Q: A leucine sits on a short helix beside a strand in this target, a halobacterial output domain-containing protein from Halomarina. How does a 94-residue minibinder meet that surface?

The target sequence: MSGDVEKMSHFRRFDEAASTAVVDAVASAEGVPPRRLEPLYDTIDPDALDALVTDDASVDVRFEYEWYTVRVHGEGRLELQSNVATTVTDTDPSAASD

The starting binder: GRVDAEALLRLRARAKAYPYVENPDGTAEPLDPRRYVTIRTPNPEFRFARAADPDDPDPRYPDILYSRNGGPWRVIPLRDDPAAALARIRELLQ

Modelled complex:
Amino acid sequence: MSGDVEKMSHFRRFDEAASTAVVDAVASAEGVPPRRLEPLYDTIDPDALDALVTDDASVDVRFEYEWYTVRVHGEGRLELQSNVATTVTDTDPSAASD
Amino acid sequence: GRVDAEALLRLRARAKAYPYVENPDGTAEPLDPRRYVTIRTPNPEFRFARAADPDDPDPRYPDILYSRNGGPWRVIPLRDDPAAALARIRELLQ
């Protein structure tokens, strides 16, 4: 039986601007206020994100922000998946330390 | 649906470089696709990758990579003619 890597995915709906929803979701996942996060504009242009993610376009945008892969969909859905995944393997982990 | 092509050009990634290798046949191999901001459109499925070095004090129109229906990546150059690049993006999205 193969073991699954534990992954933490947060799926949520939002009705505000996509950029606001991303910051709020990541802050909540980190357990910190939004001001503790790196500013989103250092990662992507929030006005461009908001313009791309509309109900009319049915567009998905995927990017990495903080420790998460963020996927934002135009129908008010977003998903966070933690990038910090410690893969548990049956192989010797010392072989990967080089 | 109608995708805002100008917003696509403004959407940046945090990567310090736009790493890809261009093959002789004109396709591209992304070297670190995790760093790309990826935009996926439906029917046909296009994926666009936009990377920019935010620390570059004089960025000149970084290239856009695209892939149709999971096919090979190709390059839309933005060098001297961003209007032509926008027209190409709009044509792809028709």
């Amino acid at each position: 039986m193969s073991g699954d890597v534990e992954k933490m995915s947060h799926f949520r709906r939002f009705d505000e601007a996509a950029s606001t929803a991303v910051v709020d979701a990541v802050a909540s996942a980190e357990g910190v206020p939004p001001r503790r996060l790196e500013p989103l504009y250092d990662t992507i242009d929030p006005d461009a994100l908001d313009a791309l993610v509309t109900d009319d376009a049915s567009v998905d945008v995927r990017f990495e922000y903080e420790w998460y892969t963020v996927r934002v969909h135009g129908e008010g859905r977003l998903e966070l998946q933690s990038n910090v995944a410690t893969t548990v393997t049956d192989t010797d982990p010392s072989a990967a330390s080089d | 649906g109608r995708v805002d092509a100008e917003a696509l050009l403004r959407l940046r990634a945090r990567a310090k470089a736009y790493p890809y290798v261009e093959n002789p046949d004109g396709t591209a191999e992304p070297l670190d696709p995790r760093r790309y901001v990826t935009i996926r459109t439906p029917n046909p499925e296009f994926r666009f990758a936009r990377a920019a070095d935010p620390d570059d004090p004089d960025p000149r129109y970084p290239d856009i990579l695209y892939s149709r229906n999971g096919g090979p990546w190709r390059v839309i150059p933005l060098r001297d003619d961003p209007a032509a690049a926008l027209a190409r993006i709009r044509e792809l999205l028709q």

A: All the structures and outcomes here are computed predictions, and none is a laboratory measurement. That leucine is target Leu52. Binder Ala7 and Leu11 lie against it and target Ala48, with Leu11 also reaching target Ile44 and Leu49. Alongside, binder Thr38 and Arg40 pair through backbone hydrogen bonds with target Arg62 and Asp60, joining strand to strand.

Q: Taking substitutions in the binder, would alanine in place of Leu8 bind better or worse than the start?

A: Far worse, by prediction. Leu8, in the binder's first helix, only grazes target Leu52, yet the variant cannot be placed reliably on the target. So light a contact hardly explains that; the larger side chain may support the binder's own fold.

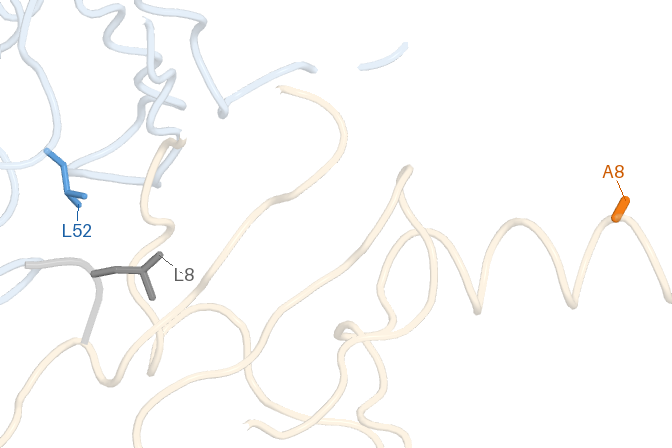
Alanine in place of Leu8 near target Leu52, overlaid on the earlier pose, with the old side chain gray, the new one orange and the target's residues blue. In every panel, a dashed line is a polar contact in that particular model; the text follows the consensus of the predictions, so the two can differ.

Q: I'm deciding whether to order methionine in place of Ile39. Does it bind better or worse?

A: Worse; predicted binding drops sharply. Ile39 projects from the binder's pairing strand onto target Leu52 and Val61, and with methionine no dependable arrangement emerges. Isoleucine's branched shape favors strands and may fit here as a flexible chain cannot.

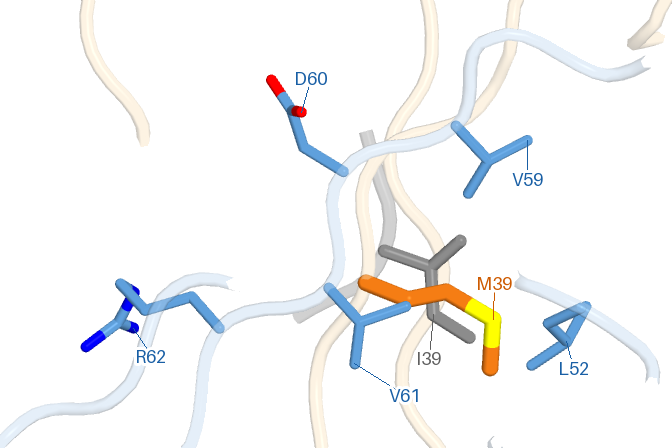
Methionine in place of Ile39, overlaid on the earlier pose near target Leu52 and Val61.

Q: Is it harmful or helpful to put tyrosine in place of Leu11, leucine in place of Thr38 and glutamine in place of Pro42?

A: Very harmful, the prediction suggests. Leu11 occupies the hydrophobic patch, Thr38 pairs with target Arg62, and loop residue Pro42 rests on target Ser58. The variant has no trustworthy placement. Tyrosine may be too bulky and polar for the patch, but its effect is not isolated.

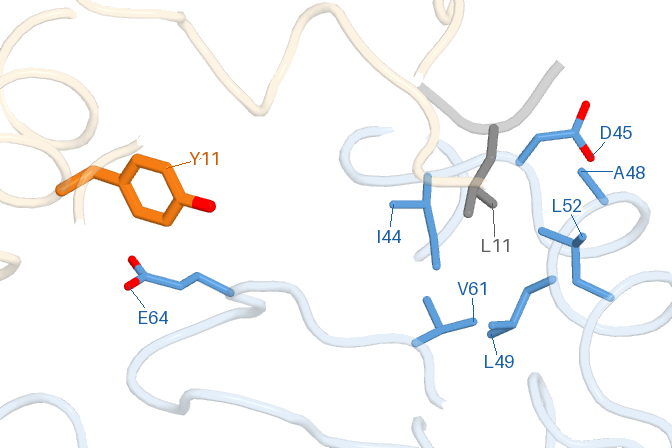
Tyrosine in place of Leu11, overlaid on the earlier pose among target Ile44, Ala48, Leu49 and Leu52.

Q: Would proline in place of Ala13, with arginine in place of Pro82, bind better or worse than the start?

A: Better, as modelled, and both carry forward. Loop position 13 brushes target Thr43 before and after, while position 82, in the second helix, has no lasting target contact. Binder Arg34 gains a backbone hydrogen bond to target Arg62. Stiffening a loop with proline or relieving a helix of one could each help.

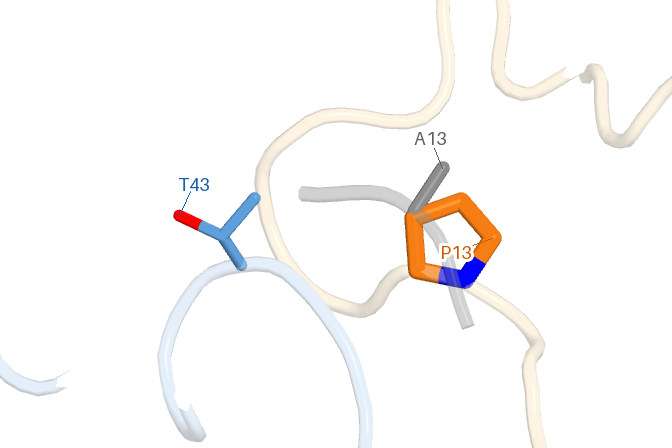
Proline in place of Ala13 beside target Thr43.

Q: Should I order valine in place of both Leu9 and Leu11, or keep the best design so far?

A: Keep it; predicted binding falls steeply. Leu9, in the first helix, has no persistent target contact, whereas Leu11 meets target Ile44, Ala48, Leu49 and Val61. The variant's placement is uncertain, and either substitution could be responsible.

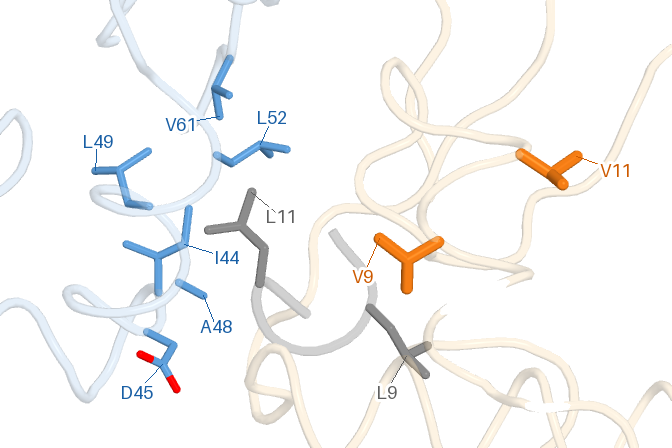
Valine in place of Leu9 and Leu11, overlaid on the earlier pose near target Ile44, Ala48, Leu49 and Leu52.

Q: Is valine in place of Leu11 harmful or helpful by itself?

A: Neither, apparently: the prediction is about the same, and leucine stays. Valine retains target Ile44 and Ala48 and trades target Leu49 and Val61 for Leu52. That implicates Val9, alone or in combination, in the previous loss, perhaps because valine suits helices poorly.

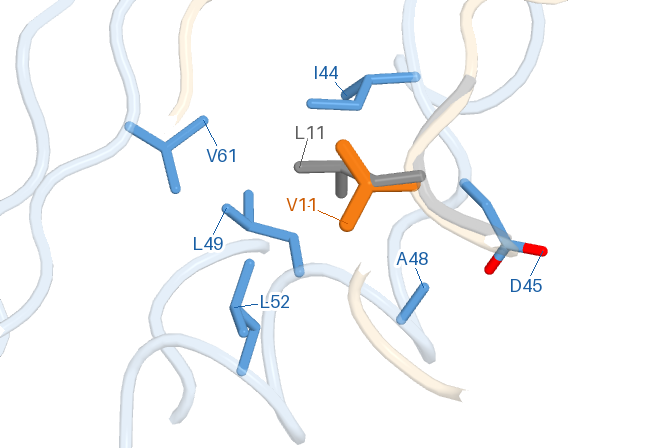
Valine in place of Leu11 among target Ile44, Ala48, Leu49, Leu52 and Val61.

Q: Would glutamate in place of Asp4, isoleucine in place of Arg14 and threonine in place of Arg40 bind better or worse?

A: Worse than the best design so far, by prediction. In the binder's loops, position 4 loses faint contact with target Ala51 and Leu52, and position 14 with target Tyr41. Thr40 keeps the backbone bond to target Asp60 but, being neutral, loses the salt bridge. Packing by binder Ala7 and Leu11 also thins, so the cause is unresolved.

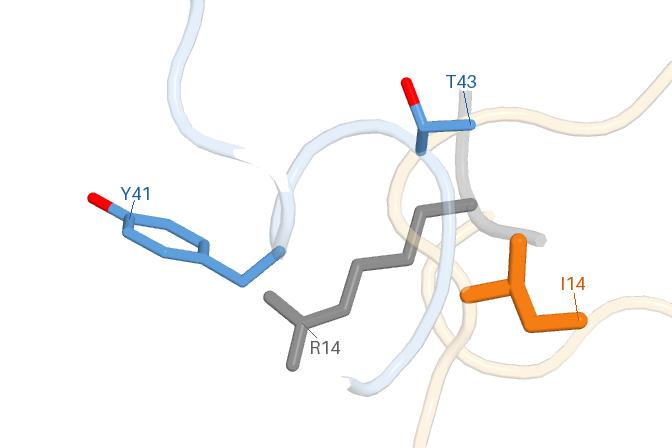
Isoleucine in place of Arg14 near target Tyr41 and Thr43.

Q: I'm considering ordering valine in place of Leu9 with arginine in place of Pro13. Better or worse?

A: Worse; expected binding drops a long way. Leu9 makes no sustained target contact and Pro13 only skims target Thr43, yet the variant finds no reliable position. Val9 again accompanies a large loss, which suggests a structural role for Leu9, although removing the proline may also matter.

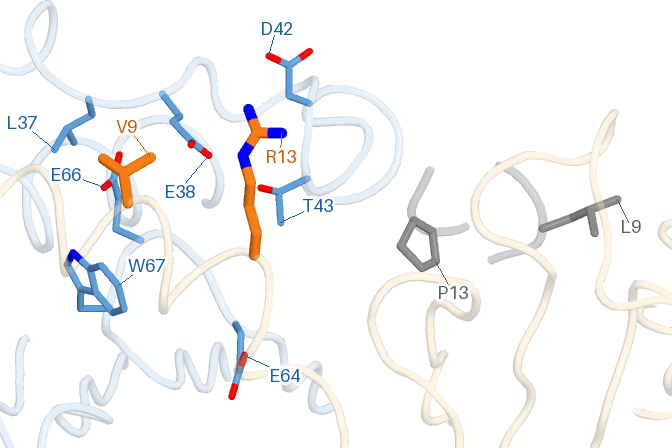
Arginine in place of Pro13 and valine in place of Leu9, overlaid on the earlier pose, with target residues including Asp42, Thr43 and Glu64.

Q: Is phenylalanine in place of Leu8, with isoleucine in place of Lys16, harmful or helpful?

A: Strongly harmful, as computed. Phe8 grazes target Leu52 just as leucine does, while Ile16 gives up the loop's salt bridge to target Glu38. The lost charge pair or an awkward ring in the helix could be the cause.

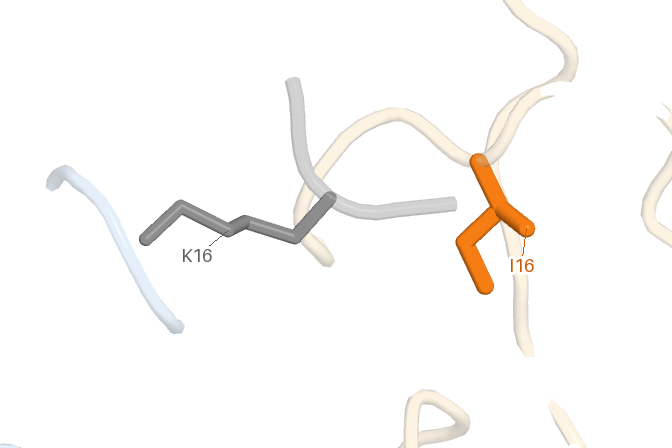
Isoleucine in place of Lys16, with the old binder overlaid on the new pose and no target residue near enough to draw.

Q: Would serine in place of Asn43 bind better or worse than the best design so far?

A: Better, by prediction, so Ser43 is kept. Neither side chain at this binder loop position holds a target contact, although binder Leu11 gains contact with target Leu52. The benefit seems indirect, and the local contacts do not explain it.

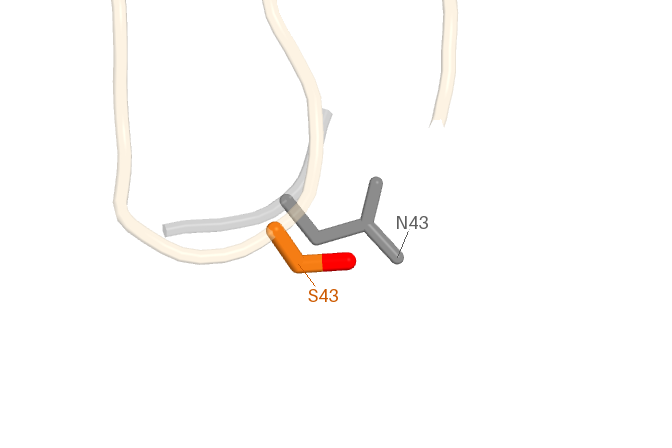
Serine in place of Asn43, with no target residue near enough to draw.

Q: If I order glycine in place of Ala7 with leucine in place of Ala15, should I expect better or worse binding?

A: Much worse, according to the prediction. Ala7's methyl group nestles against target Ala48, Ala51 and Leu52, while glycine retains only faint contact. Leu15 leans on target Thr43, whereas alanine at that loop position brushes target Asp42. Glycine plausibly leaves a gap and loosens the helix, but it is not tested alone.

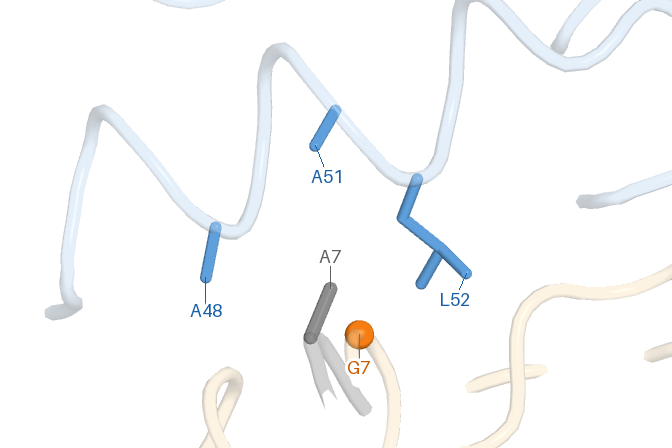
Glycine in place of Ala7 opposite target Ala48, Ala51 and Leu52.

Q: Are isoleucine in place of Leu8, asparagine in place of Asp32 and alanine in place of Asp55 harmful or helpful together?

A: Helpful, the prediction suggests, and all three carry forward. Position 8 still only grazes target Leu52, and neither loop position engages the target before or after, so these contacts offer no explanation. Shedding negative charge might suit this acidic target, though no single substitution can take the credit.

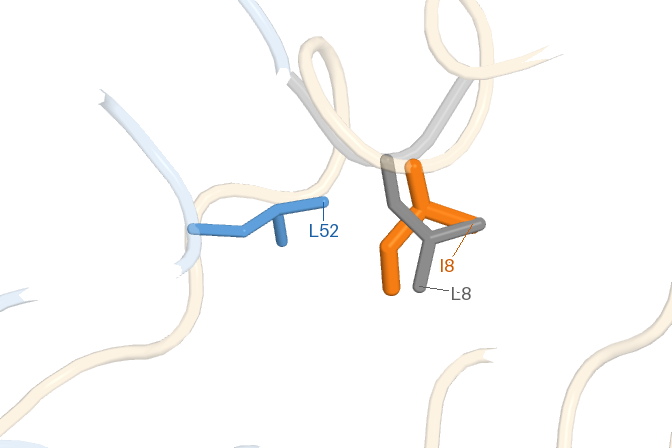
Isoleucine in place of Leu8 beside target Leu52.

Q: Would serine in place of Gly1, proline in place of Arg2 and phenylalanine in place of Arg12 bind better or worse?

A: Far worse, as modelled. Pro2 gains contact with target Asp56 and Ala57, but position 1 loses its backbone bond to that aspartate, and position 12 its light touch on target Thr43 and Ile44. Binder Arg14 also loses its backbone bond to target Thr43. The new packing apparently cannot make up for disturbed loops.

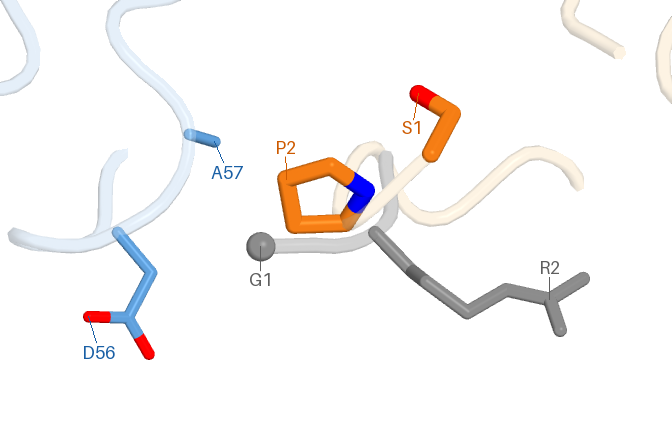
Serine in place of Gly1 and proline in place of Arg2 near target Asp56 and Ala57.

Q: I'm weighing an order for isoleucine in place of Asp4, alanine in place of Pro33 and glutamine in place of Arg40. Better or worse?

A: Worse; predicted binding drops greatly. Position 4 moves from target Ala51 to Leu52 and Val59, position 33 loses its backbone bond to target Arg62, and Gln40 stays paired with target Asp60. Binder Leu11 lets go of target Ala48, Leu49 and Leu52, so the combination may pull it out of the patch.

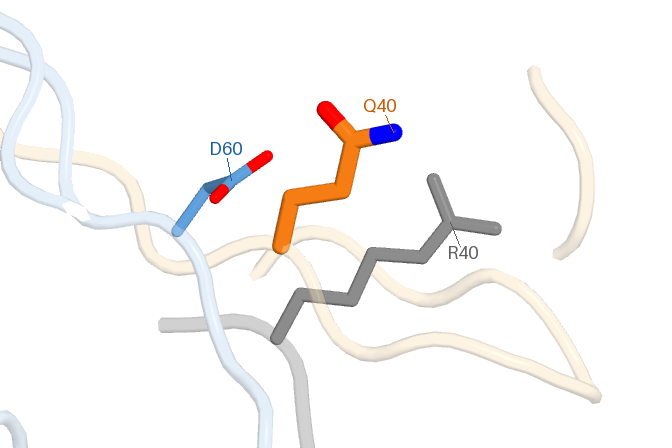
Glutamine in place of Arg40 opposite target Asp60.

Q: Is histidine in place of Arg10, with threonine in place of Pro42, harmful or helpful?

A: Very harmful, by prediction. From the first helix, Arg10 forms a salt bridge with target Asp45 and lies over target Ala48. Histidine, shorter and mostly neutral, scarcely reaches either, and Thr42 has less contact with target Ser58 than proline does. Binder Arg14 takes up the salt bridge, apparently without compensating.

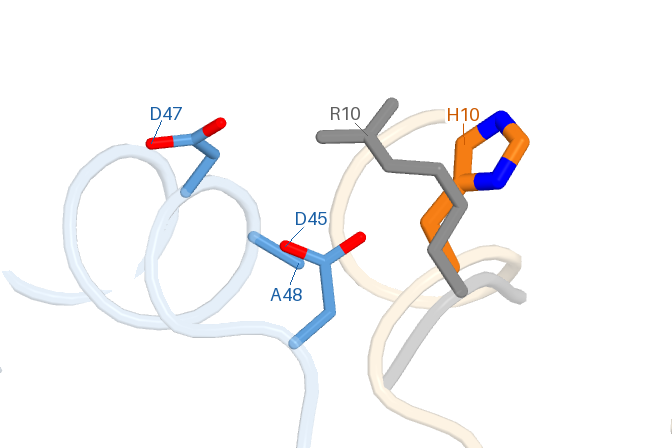
Histidine in place of Arg10 near target Asp45, Asp47 and Ala48.

Q: Would valine in place of Leu11, leucine in place of Ala15 and alanine in place of Arg88 bind better or worse?

A: Far worse than the best design so far, as computed. Val11 falls short of target Leu49 and Val61, Leu15 and Ala88 hold no target contact, and binder Arg14 slips off target Tyr41 and Ile44. Valine alone is neutral in an earlier design, so the other substitutions or the changed background probably contribute.

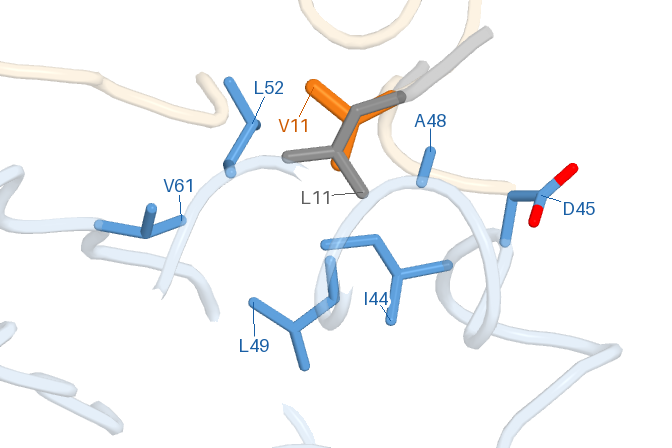
Valine in place of Leu11 facing target Ile44, Ala48, Leu49, Leu52 and Val61.

Q: Is leucine in place of Arg10, with valine in place of Ile39, worth ordering for better binding?

A: No; predicted binding falls sharply. Leu10 still meets target Asp45 and Ala48 but cannot form a salt bridge. Val39 leaves target Leu52 and only skims target Val59 and Asp60. The binder shifts and Leu11 loses much of its packing, which could reflect the missing charge, the shorter strand residue or both.

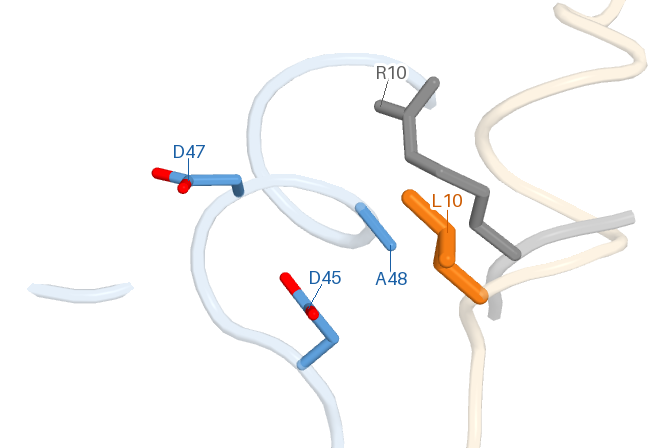
Leucine in place of Arg10 near target Asp45, Asp47 and Ala48.

Q: Is phenylalanine in place of Leu11 harmful or helpful?

A: Harmful, the prediction suggests. The ring keeps all of leucine's partners and adds target Phe63, so lost contacts are not the explanation. It may crowd a space that leucine already fills well.

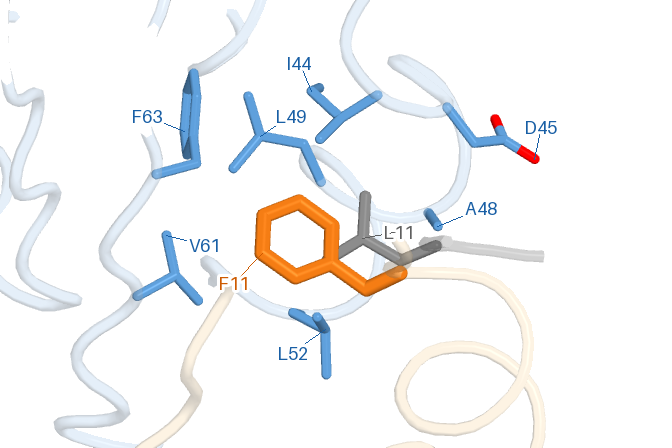
Phenylalanine in place of Leu11 among target Ile44, Leu49, Leu52, Val61 and Phe63.

Q: Would valine in place of Ala7, with methionine in place of Leu11, bind better or worse?

A: Far worse, as modelled. Val7 adds target Ala51, but Met11 loses target Leu49 and Val61. Binder Arg14 also loses target Tyr41, Asp42 and the backbone bond to Thr43. Valine might prop the helix away, or methionine might fit poorly; the variant cannot separate them.

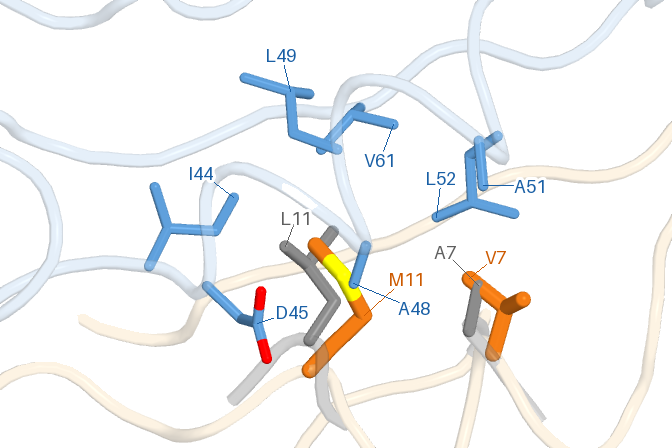
Valine in place of Ala7 and methionine in place of Leu11 near target Ile44, Ala48, Ala51 and Leu52.

Q: Which design comes out best overall?

A: The one carrying Ile8, Pro13, Asn32, Ser43, Ala55 and Arg82. It is predicted to bind far better than the start, with a confidently modelled interface.

Its sequence: GRVDAEAILRLRPRAKAYPYVENPDGTAEPLNPRRYVTIRTPSPEFRFARAADPADPDPRYPDILYSRNGGPWRVIPLRDDRAAALARIRELLQ

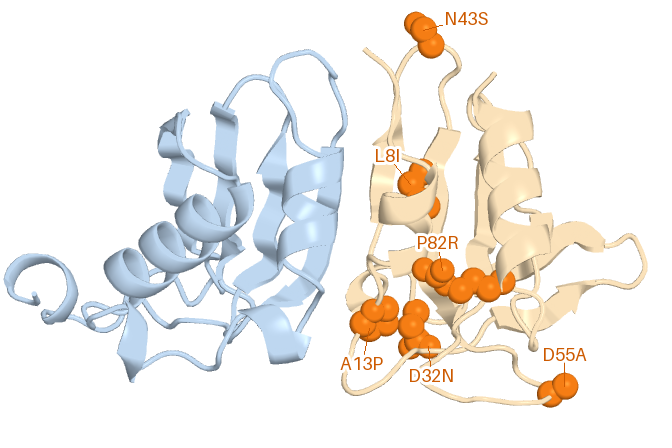
The whole final complex, with the target pale blue, the binder pale orange and side chains that differ from the start as orange spheres.

Q: What does this target want from a binder?

A: The predictions favor a closely fitted hydrophobic center: small Ala7 against target Ala48 and Leu52, aliphatic Leu11 reaching those and target Ile44, Leu49 and Val61, and branched Ile39 beside target Leu52. Around it they favor backbone pairing from binder positions 38 and 40 to target Arg62 and Asp60, positive Arg10 and Arg35 opposite target Asp45 and Glu64, and Arg14 along target Tyr41 to Ile44. The predicted gains all come from positions with little or no target contact, leaving that center in place.

The predictions disfavor alanine at binder position 8, phenylalanine at 11 and methionine at 39, each tested alone. With less certainty, since the evidence comes from combinations, they also argue against valine at 9, leucine at 15, resizing Ala7 and removing the charge of Arg10.